Interviewer: The target is a putative restriction endonuclease domain-containing protein, possibly just one domain of it: MALPQKQVYTSEDYWNLPDGQRAELIDGKLYAMAPPYRIHQELVGELYSTIHNYIHLKNGFCKVYPAPFAVNLTANDKTWVEPDISVICDKSKLSDRGCEGAPDWIIEIVSPGSSRMDYSVKLFKYRTAGVREYWIVNPLKKVVQTYSFEGEEDSNAFLFDEEIPVHIFDGLTIKISELLQ

The starting nanobody, numbered sequentially along its chain, is: QVQLVESGGGSVQAGGSLRLSCAASGRTSSIRVMAWFRQAPGKERENVAVIGWKDGYTYYAESVKGRFTISRDNAKNTVYLQMNSLKPEDTAVYYCAALTLSSRSPRTSRLYLYWGQGTQVTVSS

Predicted complex (target, then binder):
């Protein structure tokens, strides 16, 4: 939905999308979101549950949200994303509409046709906005790329059957293949 | 971001040698690992050799160990595959690949985002 009808879209355009139409707003351009496949939704549910249960077990104060969940990433009226999983540890960022500013951890689950957005555009946008950790989960290739943006930056690639350490939650590891049985 | 161009493929008799080259350009400072893969008709793509870009660690598939040597020239951003004692079963399209992330499984092709176009190697008996 990056239509030539407007050079620049705003938060108002994002929030006034017709019913049944979903998009992300990135640097003033609207990008339509396709309906997800079953594997995408399975991963969202399993990852949400795993993270939620870990936070609860540790009496943590962070919150985790599955998409749809709106993030006003840069608070400049031109970038609203809907990450598949958002973990926010600064509750002052939470509003009725979603999150104002960068979540601490974002997970995006790749679908056909979203590869450049997740591996390039969003990687840059999340890093510069102050996201602490970013995961790109590719269920077609069965790989995960992880990025830690704190201190000395760290980036890794994992297979679904490898244990993936979570940077922002010391002691949490995730093995995607176990989530998928 | 990273572009890879292979060269050096061709036809050779069994027992002969070929040297493949892979020139990298673009954001070459981000490269962590380079690898050679090959794909014969009707077969899945398989790892041939791996080299760590900075530390020089190498790995070889059992089918080529002792016959093939991977090396690098970081000043030229180029990786080489010296293939000696070639056999008909080495016939394949050979691909250079680059990994810009750390991994414990650098032999697995699906981890690589950057690939060359491939160069044909044909070994006749």
């Amino acid at each position: 939905m990056a239509l030539p009808q407007k050079q620049v879209y705003t938060s108002e355009d994002y929030w006034n999308l017709p019913d049944g139409q979903r998009a992300e707003l990135i640097d003033g351009k609207l990008y339509a979101m396709a309906p997800p496949y079953r594997i995408h939704q399975e991963l969202v549910g399993e990852l949400y549950s795993t993270i939620h249960n870990y936070i609860h077990l540790k009496n943590g104060f962070c919150k985790v949200y599955p998409a749809p969940f709106a993030v006003n990433l840069t608070a400049n009226d031109k970038t609203w994303v809907e990450p598949d999983i958002s973990v926010i540890c600064d509750k002052s960022k939470l509003s009725d509409r979603g999150c104002e500013g960068a979540p601490d951890w974002i997970i995006e689950i790749v679908s056909p046709g979203s590869s450049r957005m997740d591996y390039s555009v969003k990687l840059f946008k999340y890093r510069t906005a102050g996201v602490r950790e970013y995961w790109i989960v590719n269920p077609l290739k069965k790989v995960v790329q992880t990025y830690s943006f704190e201190g000395e930056e760290d980036s890794n690639a994992f297979l679904f059957d490898e244990e993936i350490p979570v940077h922002i939650f010391d002691g949490l590891t995730i093995k995607i293949s176990e989530l998928l049985q | 971001q990273v572009q890879l161009v292979e060269s050096g493929g061709g036809s050779v008799q069994a027992g002969g040698s070929l040297r493949l080259s892979c020139a990298a350009s673009g954001r070459t400072s981000s490269i962590r690992v380079m690898a050679w893969f090959r794909q014969a008709p009707g077969k899945e793509r398989e790892n041939v050799a791996v080299i760590g870009w900075k530390d020089g660690y190498t790995y070889y598939a059992e089918s080529v160990k002792g016959r093939f040597t991977i090396s690098r020239d970081n000043a030229k951003n180029t990786v080489y595959l010296q293939m000696n004692s070639l056999k008909p079963e080495d016939t394949a399209v050979y691909y250079c690949a680059a990994l810009t992330l750390s991994s414990r499984s650098p032999r697995t092709s699906r981890l690589y985002l950057y690939w060359g176009q491939g160069t044909q190697v044909t070994v006749s008996s």

Designer: All the structures and outcomes we discuss are computed predictions, not laboratory measurements.

Interviewer: What does serine 102 to asparagine do in the binder's CDR3 loop?

Designer: It gives a better predicted binder and becomes the parent sequence. Ser102 pairs its backbone with the target's Ser155 and Ala157. Asn102 keeps that pairing and adds hydrogen bonds to Asp154 and the Ser155 backbone, probably because its longer amide side chain reaches farther along the strand.

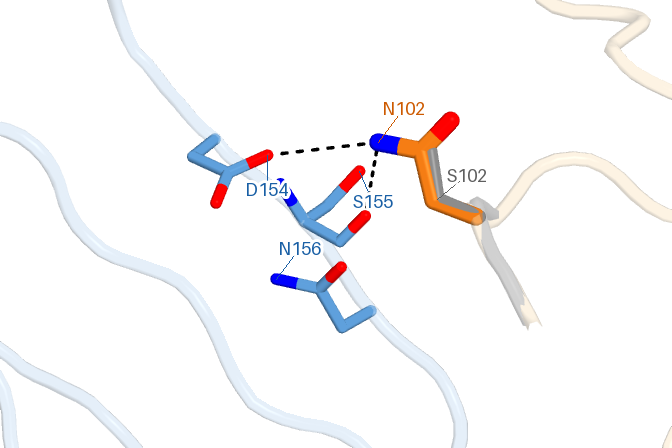
Serine 102 to asparagine near Asp154, Ser155 and Asn156, with the old side chain gray, the new one orange and target residues blue. Throughout, dashed lines are the polar contacts of just the one model drawn; a bond that most other predictions lack is treated as absent in the text.

Interviewer: And leucine 101 to arginine with leucine 111 to valine, both in CDR3?

Designer: That is a far poorer predicted binder, with no reliable placement. Leu101 ordinarily rests against the target's Gln145, Tyr147 and Ser155 through Ala157, while Leu111 covers Val143, Ala157 and Leu159. Adding charge at one and shortening the other could each spoil this packing.

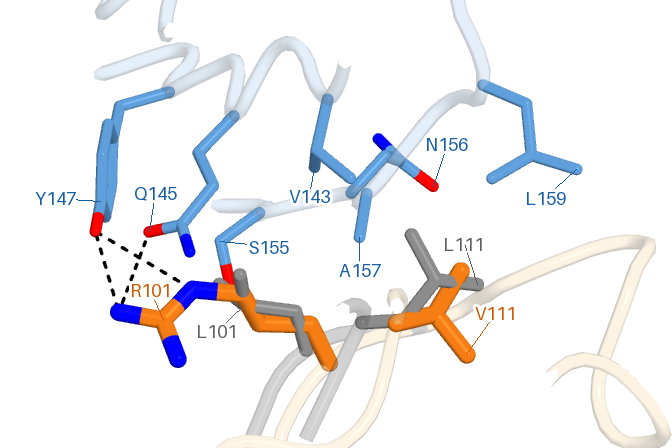
Leucine 101 to arginine and leucine 111 to valine, with target residues including Val143, Tyr147 and Ala157.

Interviewer: What about leucine 111 to phenylalanine alone?

Designer: The predicted binder is much poorer. The ring retains leucine's partners and also touches the target's Phe158, but the binder's Ser105 loses its hydrogen bond to Glu162. The extra bulk may displace the loop.

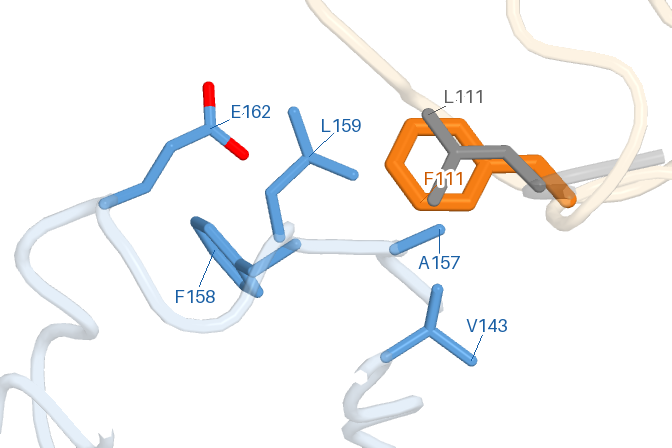
Leucine 111 to phenylalanine beside target Val143, Ala157, Phe158, Leu159 and Glu162.

Interviewer: How does serine 105 to aspartate fare in CDR3?

Designer: It makes a far poorer predicted binder, without a dependable pose. Ser105 lies against the target's Leu159 and hydrogen-bonds to Glu162, so aspartate plausibly sets one negative charge against another.

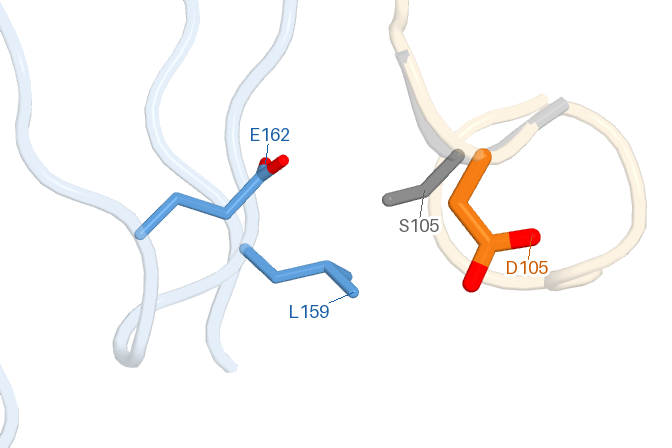
Serine 105 to aspartate near target Leu159 and Glu162.

Interviewer: And serine 105 to tyrosine?

Designer: This is a poorer predicted binder. Tyrosine leans on Leu159 and Glu162 but gives up the hydrogen bond. The binder's Arg110 gains one to the target's Lys142 backbone, apparently without making up the loss.

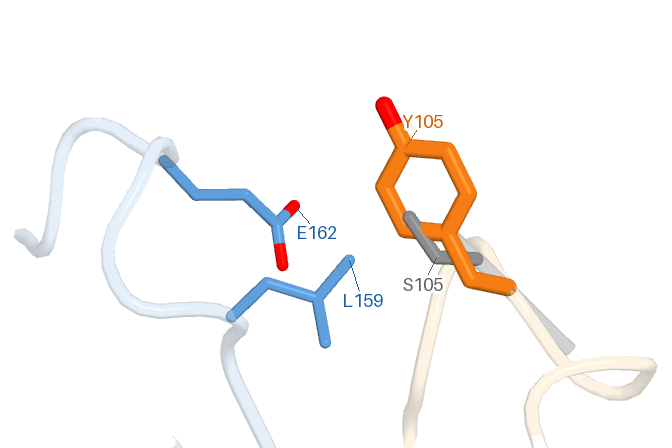
Serine 105 to tyrosine near target Leu159 and Glu162.

Interviewer: Suppose we combine leucine 111 to arginine and leucine 113 to valine in CDR3.

Designer: We get a much poorer predicted binder that cannot be placed with confidence. Leu113 only grazes the target's Gln145, so I suspect the charge introduced at Leu111's hydrophobic patch, though the effects aren't separated.

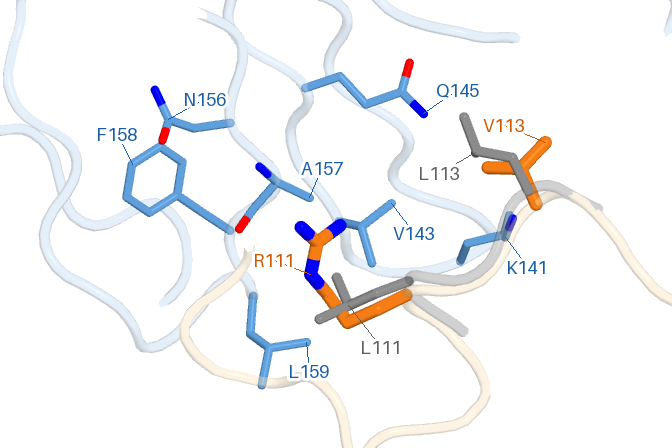
Leucine 111 to arginine and leucine 113 to valine, overlaid on the parent pose near target Val143, Gln145 and Leu159.

Interviewer: What comes of arginine 110 to valine with leucine 111 to proline?

Designer: A far poorer predicted binder, with an uncertain pose. In the parent sequence, Arg110 lies against the target's Lys141 and hydrogen-bonds to its backbone. Valine lacks that polar reach, and proline may both bend CDR3 and sacrifice leucine's packing.

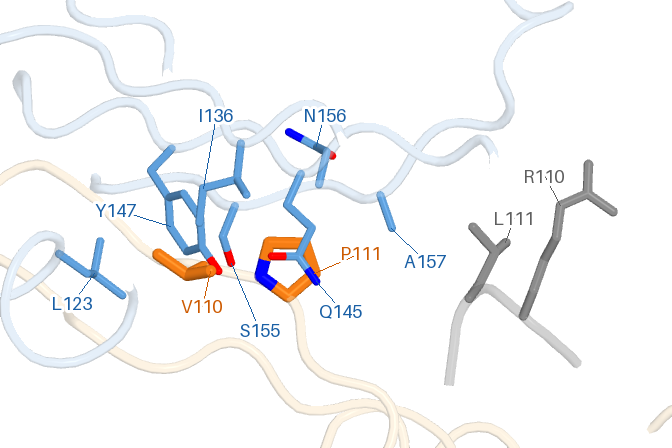
Arginine 110 to valine and leucine 111 to proline, overlaid on the parent pose near target Gln145, Tyr147 and Ala157.

Interviewer: How about threonine 108 to valine and leucine 113 to asparagine, both in CDR3?

Designer: This design is a better predicted binder, and both replacements enter the parent sequence. Val108 sits against the target's Leu159 as threonine does, and Asn113 still only brushes Gln145. Trading a hydroxyl for a methyl may suit Leu159, but neither replacement can be credited alone.

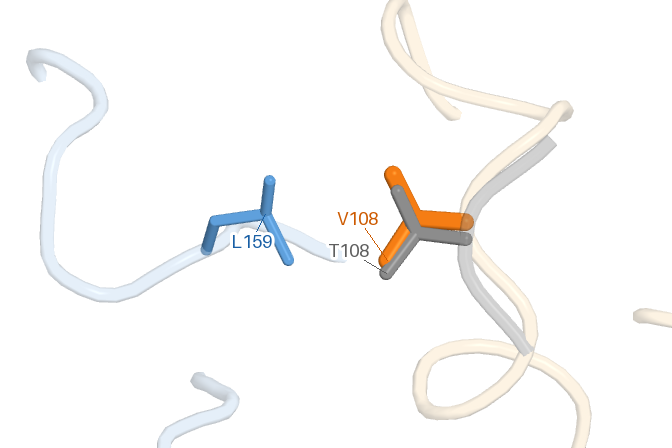
Threonine 108 to valine beside target Leu159.

Interviewer: What does serine 29 to phenylalanine do in CDR1?

Designer: It leaves a comparable predicted binder and isn't kept. Neither residue makes lasting contact with the target.

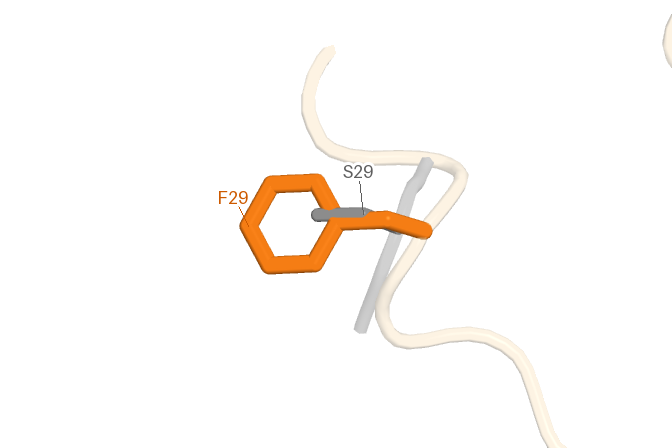
Serine 29 to phenylalanine, with no target residue close enough to draw.

Interviewer: And leucine 101 to arginine with serine 103 to aspartate, in CDR3?

Designer: The pair yields a far poorer predicted binder with no trustworthy pose. Leu101's broad packing is at stake, while Ser103 only skims the target's Ala157. Either new charge might be unwelcome against these strands.

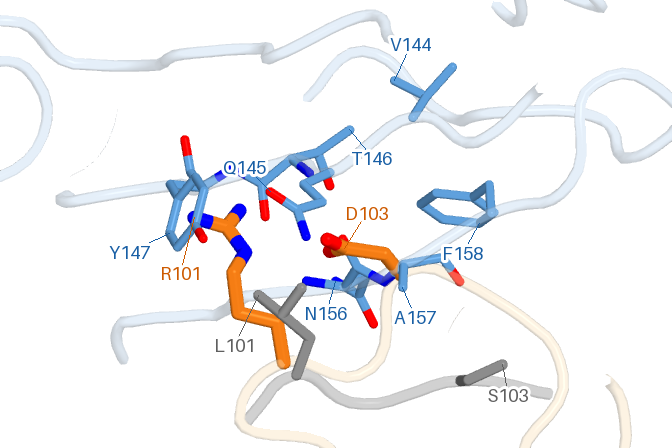
Leucine 101 to arginine and serine 103 to aspartate, overlaid on the parent pose near target Gln145, Tyr147 and Ala157.

Interviewer: What if serine 29 to phenylalanine accompanies serine 105 to arginine?

Designer: The predicted binder is about as good, so the parent sequence stands. Phe29 stays out of contact. Arg105 exchanges the Glu162 hydrogen bond for a salt bridge to the target's Asp161 and packing against Leu159, seemingly an even trade. The binder's Arg110 also gains a backbone hydrogen bond to Lys141.

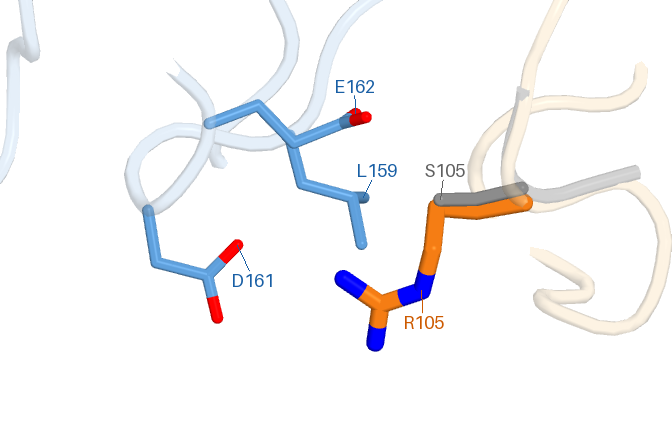
Serine 105 to arginine near target Leu159, Asp161 and Glu162.

Interviewer: Take arginine 110 to methionine with leucine 111 to methionine.

Designer: That is a much poorer predicted binder, and it docks differently. Arg110's bond to Lys141 and its packing on Val143 and Leu159 vanish, leaving Met110 without a steady partner. Met111 leaves leucine's patch for the target's Tyr119 and a backbone hydrogen bond with Gln145. Flexible, nonpolar chains seem insufficient to hold the original arrangement.

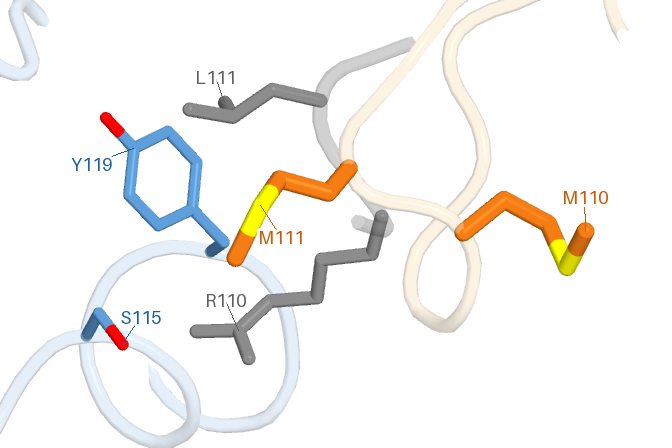
Arginine 110 to methionine and leucine 111 to methionine near target Ser115 and Tyr119, with the old binder overlaid on the new pose.

Interviewer: What about serine 103 to lysine?

Designer: It produces a far poorer predicted binder with no settled placement. Serine's faint contact with Ala157 doesn't explain this; perhaps the loop needs a small residue here.

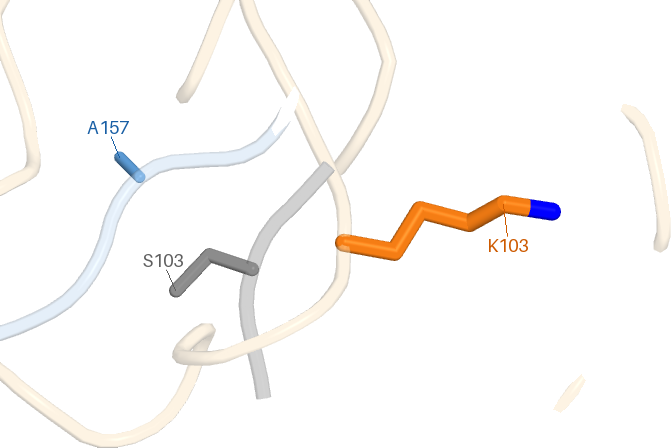
Serine 103 to lysine near target Ala157.

Interviewer: And leucine 99 to tyrosine with serine 103 to valine, in CDR3?

Designer: Together they make a much poorer predicted binder. Both original residues just graze the target's Ala157, as does Val103. Tyr99 presses against it and hydrogen-bonds to Gln145, but the binder's Arg110 loses contact with Val143. Either larger side chain may shift the loop.

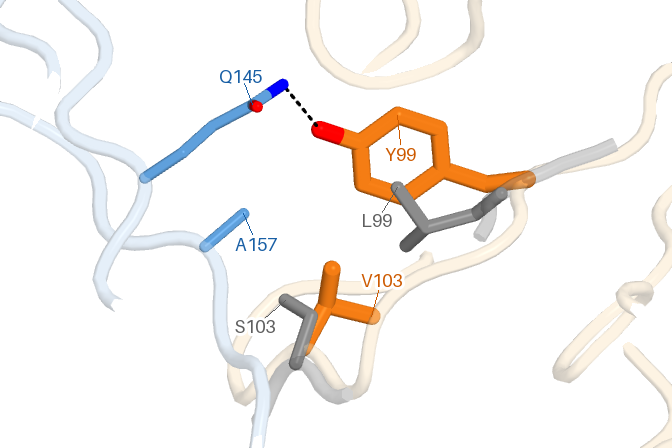
Leucine 99 to tyrosine and serine 103 to valine near target Gln145 and Ala157.

Interviewer: How does serine 109 to aspartate fare in CDR3?

Designer: The result is a far poorer predicted binder, lacking a reliable pose. Ser109 has no consistent target contact, so contacts offer no explanation.

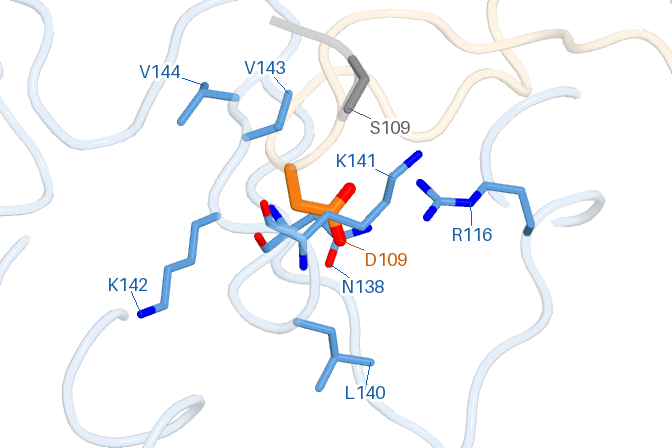
Serine 109 to aspartate, overlaid on the parent pose near target Lys141, Lys142 and Val143.

Interviewer: What about arginine 104 to leucine in that loop?

Designer: It is a poorer predicted binder. Both residues only brush the target's Glu162, but removing a positive charge near this acidic stretch may weaken a longer-range attraction.

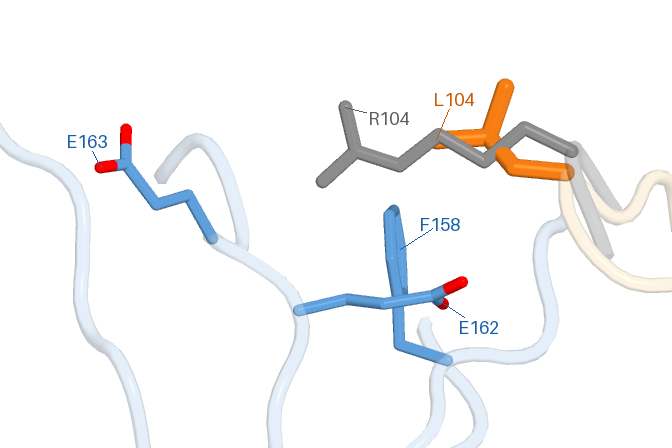
Arginine 104 to leucine near target Phe158, Glu162 and Glu163.

Interviewer: And serine 105 to threonine?

Designer: That gives an essentially equivalent predicted binder and isn't adopted. Threonine preserves the hydroxyl and the Glu162 hydrogen bond, adding packing against Leu159 and Glu162 without evident benefit.

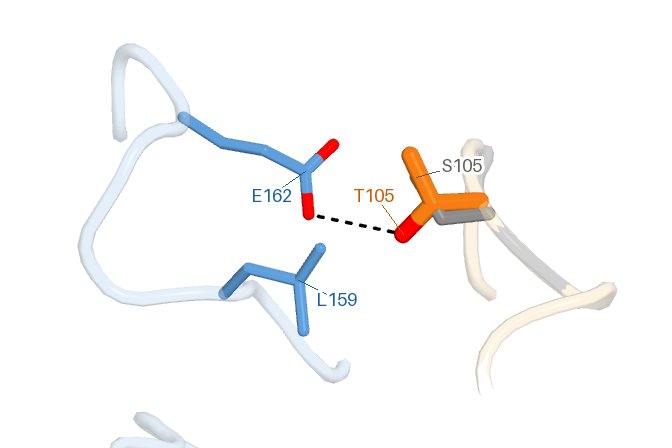
Serine 105 to threonine beside target Leu159 and Glu162.

Interviewer: What of arginine 32 to lysine in CDR1, with serine 105 to arginine?

Designer: The predicted binder is about level with the parent sequence, which stays. Position 32 has no stable target contact either way, and Arg105 again swaps the Glu162 bond for the Asp161 salt bridge and Leu159 packing.

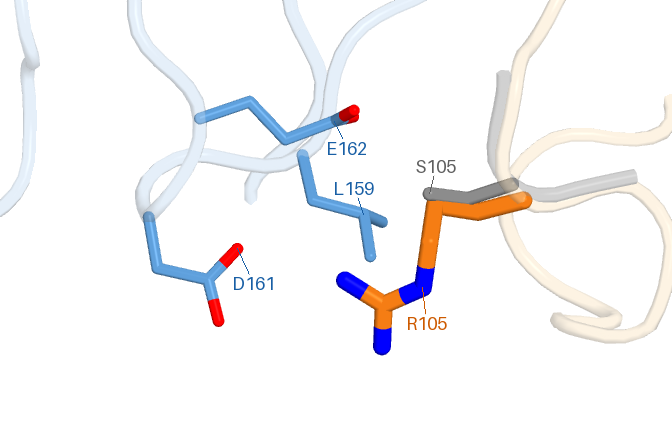
Serine 105 to arginine alongside target Leu159, Asp161 and Glu162.

Interviewer: Which design is best overall?

Designer: The one carrying serine 102 to asparagine, threonine 108 to valine and leucine 113 to asparagine. It is a far better predicted binder than the start, with a confidently modelled interface: QVQLVESGGGSVQAGGSLRLSCAASGRTSSIRVMAWFRQAPGKERENVAVIGWKDGYTYYAESVKGRFTISRDNAKNTVYLQMNSLKPEDTAVYYCAALTLNSRSPRVSRLYNYWGQGTQVTVSS

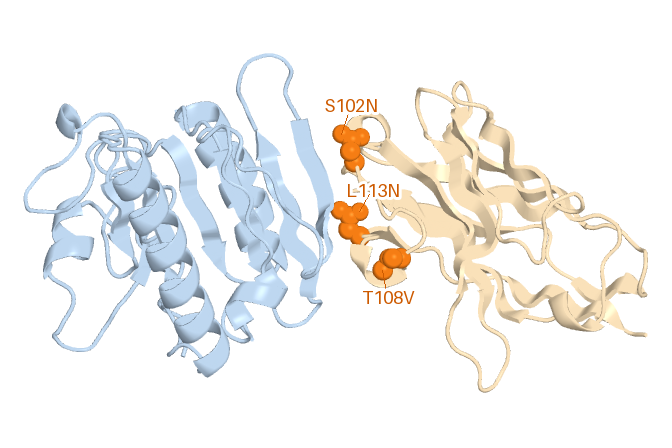
The whole final complex, with the target pale blue, the binder pale orange and changed side chains as orange spheres.

Interviewer: What does this target want from a binder?

Designer: The predictions favor a CDR3 that pairs with the target's strand at Ser155 and Ala157, with Asn102 also reaching Asp154. Around it, they favor aliphatic packing: Leu101 against Gln145 and Tyr147, Val108 against Leu159, and Leu111 across Val143, Ala157 and Leu159. Arg110 supplies a long hydrogen-bond donor to the Lys141 backbone. Position 105 suits a small hydroxyl for Glu162, or arginine for Asp161.

They also favor keeping Arg104 positive and Ser103 small, while avoiding aspartate at 105 or 109, aromatic bulk at 105 or 111 and, judging from paired replacements, charge at 101 or 111.